# A nanobody against an acidic face of a halobacterial output domain

A hydrophobic isoleucine stood out among the aspartates and glutamates of this site on a Halobacterial output domain-containing protein from Halobacteria. All structures and binding effects described here were computed, not measured.

Target sequence: MTERDDSTLAKSTEYGYDGRISPSVAVVLGIAEHEQCDPDILDFTLYEFVDPDALDSLVRGNHRLETNSTEVKVIVDDYDVSVQGDTVVVTDRTH

Starting nanobody (VHH): QVQLQESGGGLVQAGGSLRLSCAASGNPYDLRTMGWYRQAPGKEREFVAAINSKGNTSYADSVKGRFTISRDNAKNTVYLQMNSLKPEDTAVYYCASRNGRYWGQGTQVTVSS

Numbering ran sequentially along each chain, without an antibody scheme. In the starting model, the binder's CDR2 loop covered that isoleucine, Ile41, and the nearby Asp43. CDR1 reached target Asp43, Asp77 and Asp78, while CDR3 paired with Glu35, Asp78 and Asp92. Each step introduced mutations into the baseline, the best design up to that point, and was compared with it.

## The CDR3 charges and neighbouring loops

Step 1, p.Arg98Thr/p.Asn99Arg in CDR3, ranked lower. Binder Arg98 had formed salt bridges with target Glu35, Asp78 and Asp92, while Asn99 had hydrogen-bonded to the Glu35 backbone and rested against Cys37. The variant could not be placed reliably on the target, so an arginine one position along apparently did not make up for these side chains.

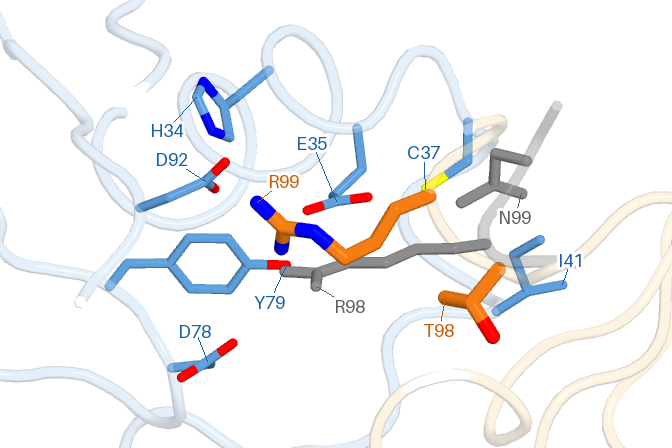
The p.Arg98Thr/p.Asn99Arg variant is laid onto the earlier pose, with old side chains gray, new ones orange and target residues, including Glu35, Asp78 and Asp92, blue. In every panel, a dashed line is a polar contact in that particular model; the text follows the consensus of the predictions, so the two can differ.

In step 2, p.Asn52Asp/p.Arg101Asp ranked far lower. Binder Asn52 had hydrogen-bonded to the backbone of target Ile41 and Leu42, and Arg101 had paired with Glu35 and Asp92. No dependable complex emerged. Both mutations brought negative charge toward an acidic surface, making repulsion a likely cause.

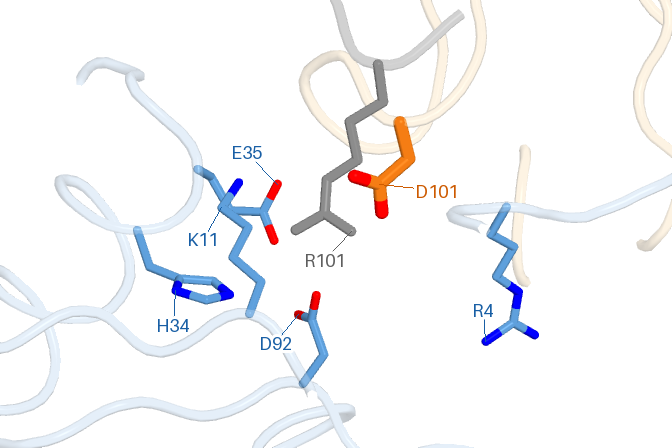
Binder p.Arg101Asp is shown with target Arg4, Lys11, Glu35 and Asp92.

Step 3 combined p.Tyr29Arg/p.Arg101Lys and ranked lower. In CDR1, Tyr29 had lain against target Asp78 and His95. Lysine kept the charge at binder position 101 but lacked the broad guanidinium group that had met Glu35 and Asp92. With the new pose uncertain, neither mutation could be singled out.

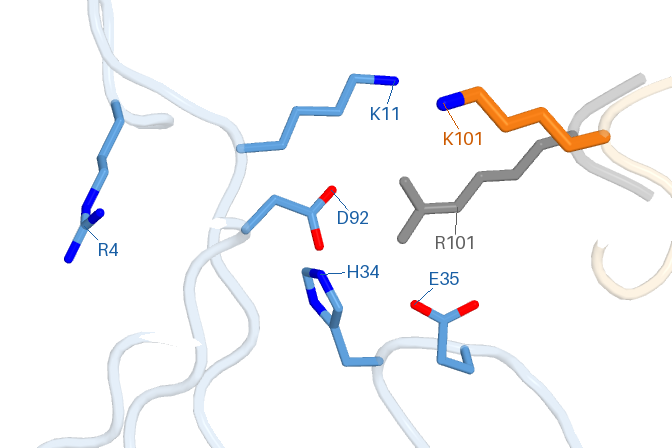
Binder p.Arg101Lys appears beside target Arg4, Lys11, Glu35 and Asp92.

With p.Asn52Gln/p.Gly100Phe, step 4 ranked far lower. Binder Gly100 had made no lasting contact, whereas Asn52 had fitted against target Ile41 and Asp43. The variant had no well-defined placement. A longer amide may have overshot its backbone partners, or phenylalanine may have distorted CDR3.

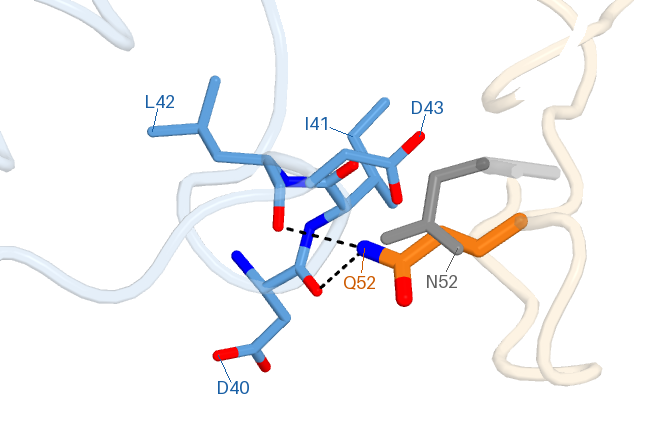
Target Asp40, Ile41, Leu42 and Asp43 are drawn around binder p.Asn52Gln.

Step 5, p.Lys54Asn/p.Asn99Lys, ranked far below the baseline, which remained the starting design. Binder Lys54 had only grazed target Asp43, Phe44, Thr45 and Glu48, while Asn99 had engaged Glu35 and Cys37. A long, charged chain at position 99 was therefore the likelier problem, though there was no trustworthy pose to confirm it.

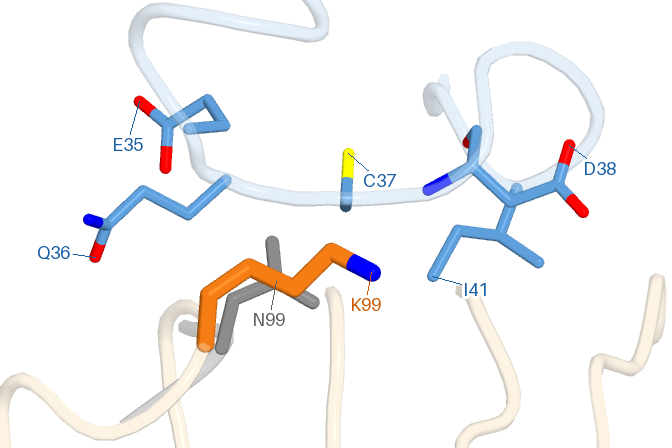
Binder p.Asn99Lys is superimposed on the earlier pose near target Glu35, Gln36 and Cys37.

## CDR1 and CDR2 around target Ile41 and Asp43

Step 6 introduced p.Tyr29His/p.Thr33Val into CDR1 and ranked far higher. Binder His29 kept tyrosine's packing against target Asp78 and added a hydrogen bond to it, while the His95 contact disappeared. Val33 exchanged threonine's hydrogen bond to Asp43 for packing against Ile41, a natural partner for a small hydrophobic side chain.

Nearby, binder Arg32 gained a salt bridge to Asp78 and a hydrogen bond to the Asp43 backbone. Asn52 shifted its backbone bonding from target Ile41 and Leu42 to Asp40, and Arg98 lost its bridge to Glu35. The benefit could have come from either mutation or from this wider resettling. Both mutations entered the baseline.

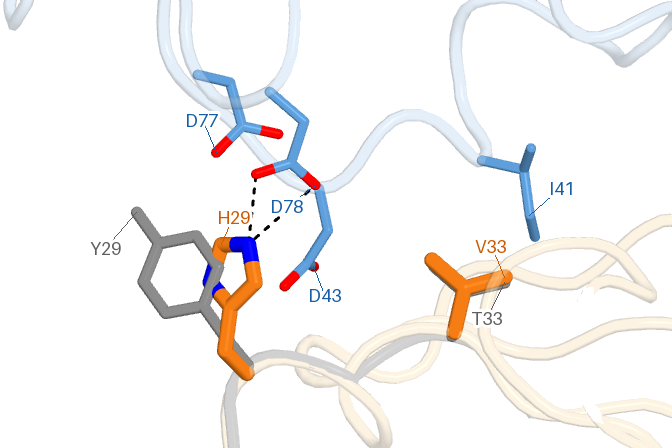
For p.Tyr29His/p.Thr33Val, the old binder is laid onto the new pose beside target Ile41, Asp43, Asp77 and Asp78.

In step 7, p.Arg32Asp/p.Asn52His ranked far lower than this new baseline. Binder Arg32 had linked target Asp43, Asp77 and Asp78, all of which an aspartate would be expected to repel. Histidine also put a ring where Asn52 had met the Asp40 backbone. The resulting contacts could not be resolved.

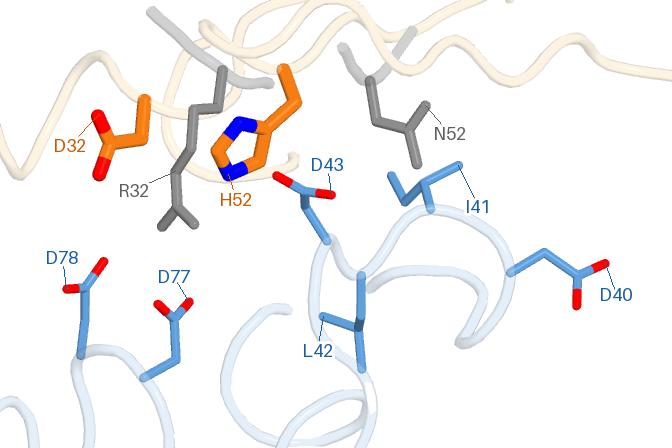
Binder p.Arg32Asp/p.Asn52His is shown with target Asp40, Ile41, Asp43, Asp77 and Asp78.

A far lower ranking followed p.Asn52Arg/p.Tyr102Ile in step 8. Tyr102, in CDR3, had merely brushed target Thr2, whereas Asn52 had nestled against Ile41 and Asp43. No convincing arrangement was found. Despite its complementary charge, arginine may have been too long for that space.

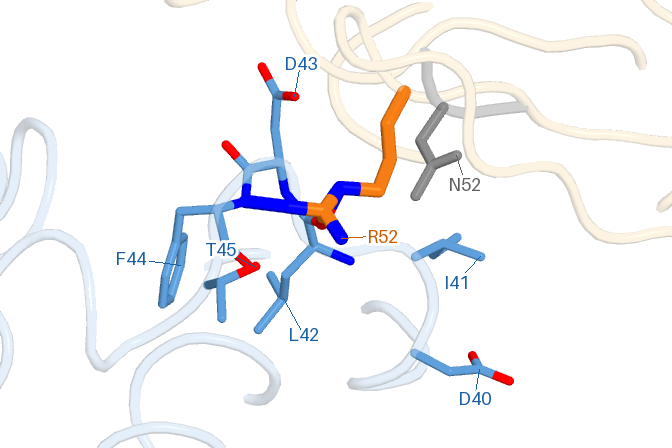
Binder p.Asn52Arg is drawn against the target stretch from Asp40 to Thr45.

Step 9, p.Arg32Ser/p.Asn56Phe, ranked far lower. Serine could not reproduce the salt bridges from binder Arg32 to target Asp77 and Asp78, and a phenylalanine side chain could not supply the hydrogen bond from Asn56 to the Asp40 backbone. Either loss might have explained the unsettled pose.

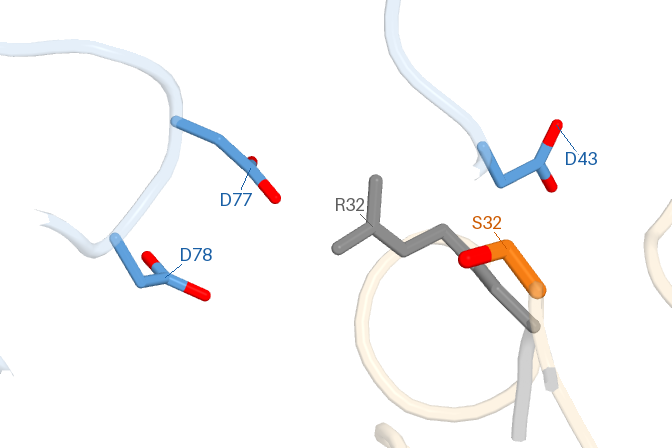
Target Asp43, Asp77 and Asp78 accompany binder p.Arg32Ser.

On its own, p.Arg32Glu ranked far lower in step 10. It reversed the charge facing target Asp43, Asp77 and Asp78, and the nanobody no longer took up a clear position. This single mutation showed that the prediction was sensitive to binder position 32, probably because the aspartate cluster needed a positive partner.

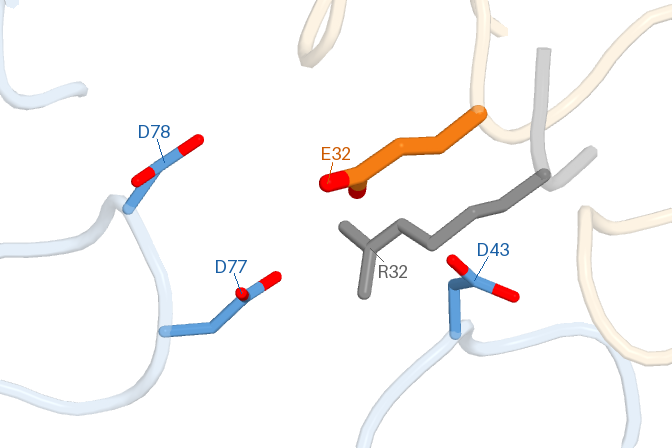
Binder p.Arg32Glu is shown among target Asp43, Asp77 and Asp78.

The p.His29Asn/p.Ser53Trp variant of step 11 ranked far lower. Binder His29 had bonded to target Asp78, and Ser53 had held Asp43 through both backbone and hydroxyl. Asparagine may have offered less reach, or tryptophan too much bulk, but the modelled complex was too uncertain to tell.

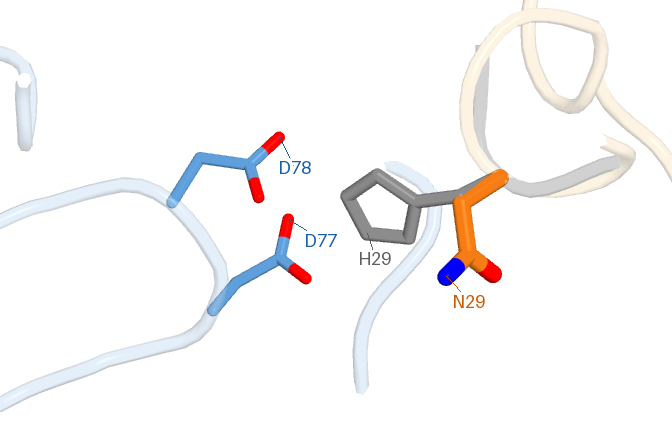
Binder p.His29Asn is overlaid on the earlier pose next to target Asp77 and Asp78.

Step 12 made only p.Asn52Tyr and ranked far lower. The binder's compact amide had bonded to the target's Asp40 backbone while lying against Ile41 and Asp43, and tyrosine yielded no reliable fit. Together with the paired mutations to aspartate, glutamine, histidine and arginine, this suggested a need for a short, neutral, polar side chain.

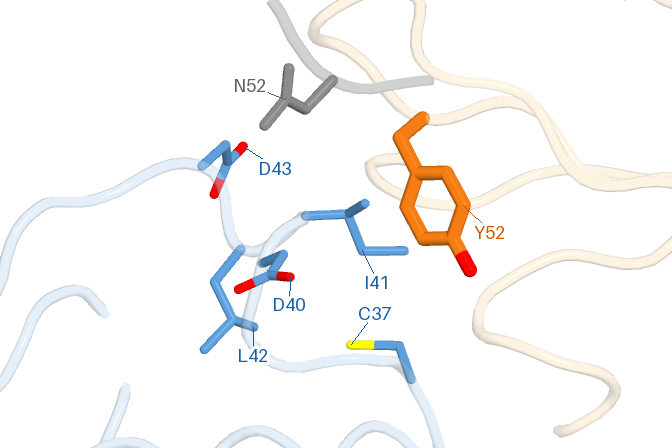
Binder p.Asn52Tyr appears with target Cys37, Asp40, Ile41, Leu42 and Asp43.

## The target surface from Glu35 to Asp43

In step 13, p.Asn99Leu ranked higher and was carried forward. In the preceding baseline, binder Asn99 had touched target Glu35 and hydrogen-bonded to it. Leucine gave up that bond but lay against both Glu35 and Cys37. This part of CDR3 seemed to benefit more from an uncharged packing surface than from the amide's bond.

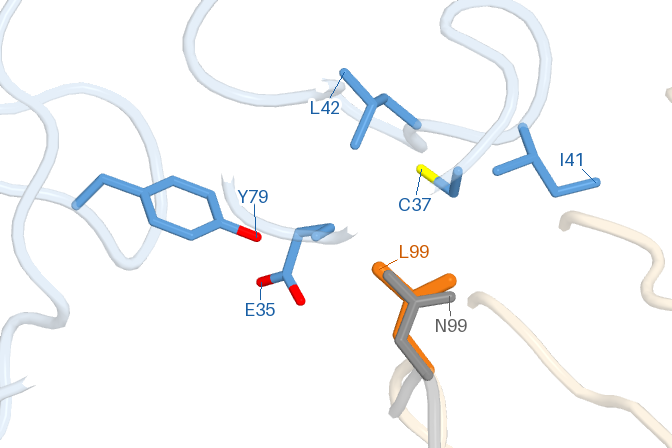
Binder p.Asn99Leu is shown near target Glu35, Cys37, Ile41, Leu42 and Tyr79.

Step 14, p.Asn56Glu in CDR2, ranked lower. Asn56 had hydrogen-bonded to the backbone of target Asp40, whereas glutamate only skimmed Asp40 and Ile41. A carboxylate cannot donate a hydrogen bond as an amide does, and its charge was probably unwelcome beside an aspartate.

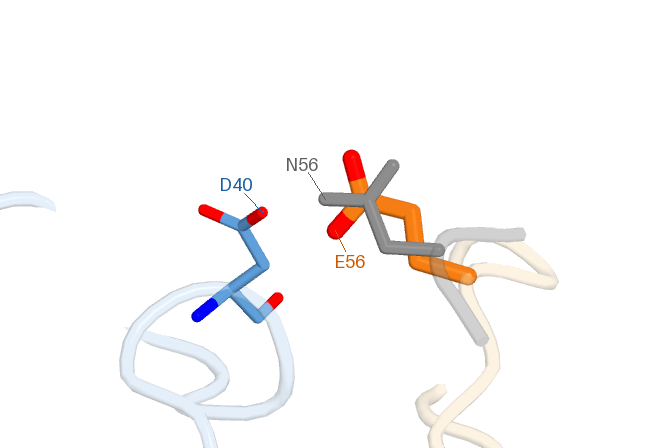
Target Asp40 is drawn beside binder p.Asn56Glu.

With p.Arg32Pro/p.Arg101Lys, step 15 ranked far lower. Proline removed the binder side chain that had bridged to target Asp77 and Asp78, and it may also have bent CDR1. Lysine altered the partner of Glu35 and Asp92. The pose was indeterminate and, as in step 3, lysine's own effect was not isolated.

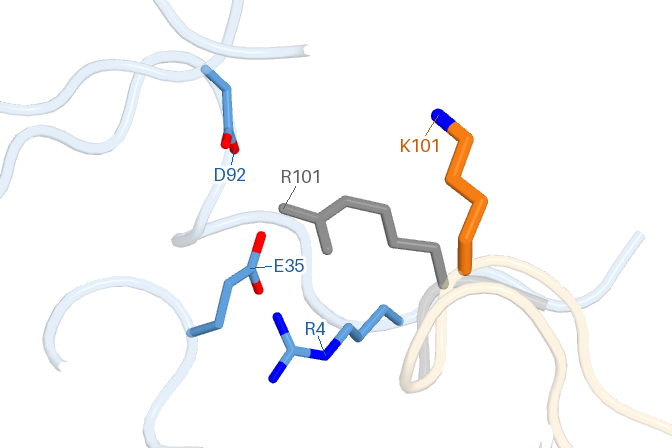
Binder p.Arg101Lys is laid onto the earlier pose with target Arg4, Glu35 and Asp92.

Step 16 introduced p.Ser53Tyr, which ranked far lower. The binder's backbone still hydrogen-bonded to target Asp43, but the side-chain bond vanished, as did the salt bridge from binder Arg32 to Asp78. Tyrosine's hydroxyl presumably lay too far out to replace serine's. An intolerance of bulk here would also fit the tryptophan variant of step 11.

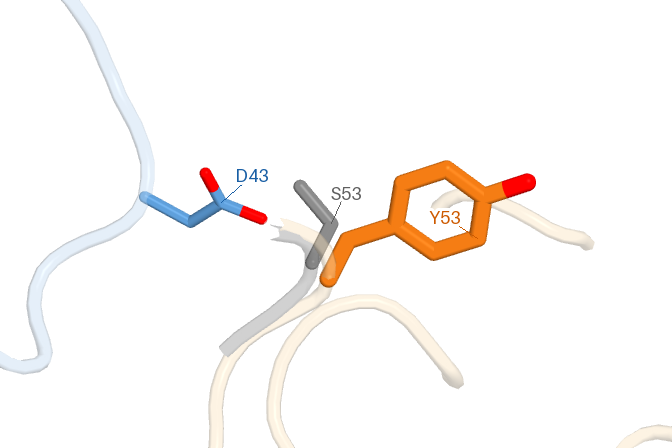
Binder p.Ser53Tyr is shown with target Asp43.

In step 17, p.Leu99His/p.Gly100Arg ranked higher and became the baseline. Binder His99 stayed against target Glu35 but lost leucine's contact with Cys37. Where Gly100 had scarcely reached target Arg4, Arg100 lay along Gln36 and hydrogen-bonded to it. Binder Val33 and Ser58 also gained packing against Ile41 relative to the previous baseline. Arginine's long polar reach was a plausible source of the gain, although the mutations were not tested separately.

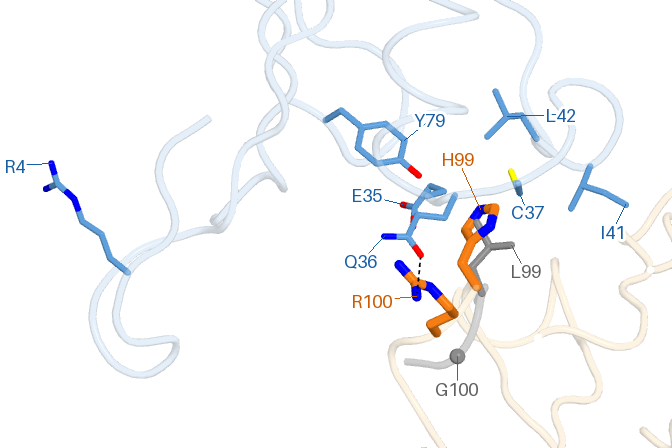
Binder p.Leu99His/p.Gly100Arg appears with target Arg4, Glu35, Gln36 and Cys37.

Step 18, p.Lys54Ala, ranked about level with the baseline and was not kept. Binder Lys54 had made only glancing contact with target Asp43 and Thr45. Alanine still brushed Asp43, and binder Ser58 picked up packing against Asp38. A positive charge without a close partner apparently contributed little.

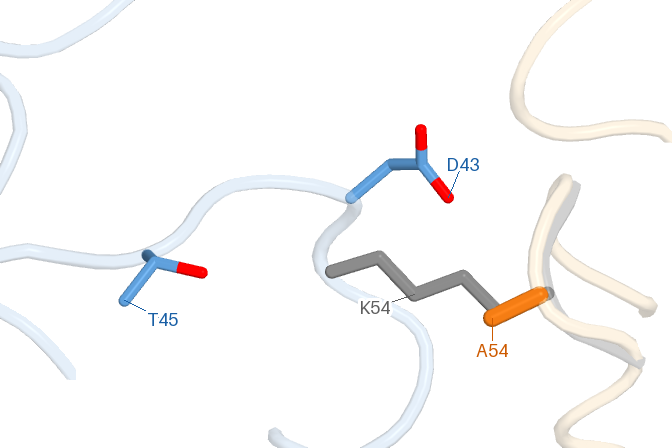
Target Asp43 and Thr45 are drawn with binder p.Lys54Ala.

## The interface as a whole

The best design came from step 17 and carried p.Tyr29His/p.Thr33Val/p.Asn99His/p.Gly100Arg. It ranked far higher than the starting nanobody, and its interface was predicted with confidence.

Final sequence: QVQLQESGGGLVQAGGSLRLSCAASGNPHDLRVMGWYRQAPGKEREFVAAINSKGNTSYADSVKGRFTISRDNAKNTVYLQMNSLKPEDTAVYYCASRHRRYWGQGTQVTVSS

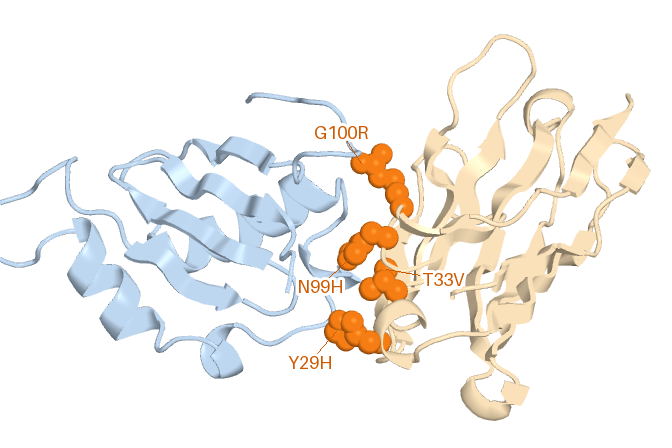
The whole final complex shows the target in pale blue and the binder in pale orange, with side chains that differ from the start as orange spheres.

The predictions favored arginines placed directly against target carboxylates: binder Arg32 at Asp43, Asp77 and Asp78, Arg98 at Asp78, and Arg101 at Glu35 and Asp92. Of these, only Arg32 was tested alone. In CDR2 they favored short, neutral hydrogen-bonding groups, with Asn52 and Asn56 meeting the target backbone around Asp40 and Ser53 meeting Asp43. Small binder residues, Val33, Ala50 and Ser58, surrounded target Ile41.

Elsewhere, the preferred designs had histidine at binder position 29 beside Asp78, leucine or histidine at 99 against Glu35, and arginine at 100 reaching Gln36. His29 and Val33 were supported only as a pair, as were His99 and Arg100. The predictions argued against acidic side chains at 32 and 56, bulky ones at 52 and 53 and, less certainly, long positive ones at 99.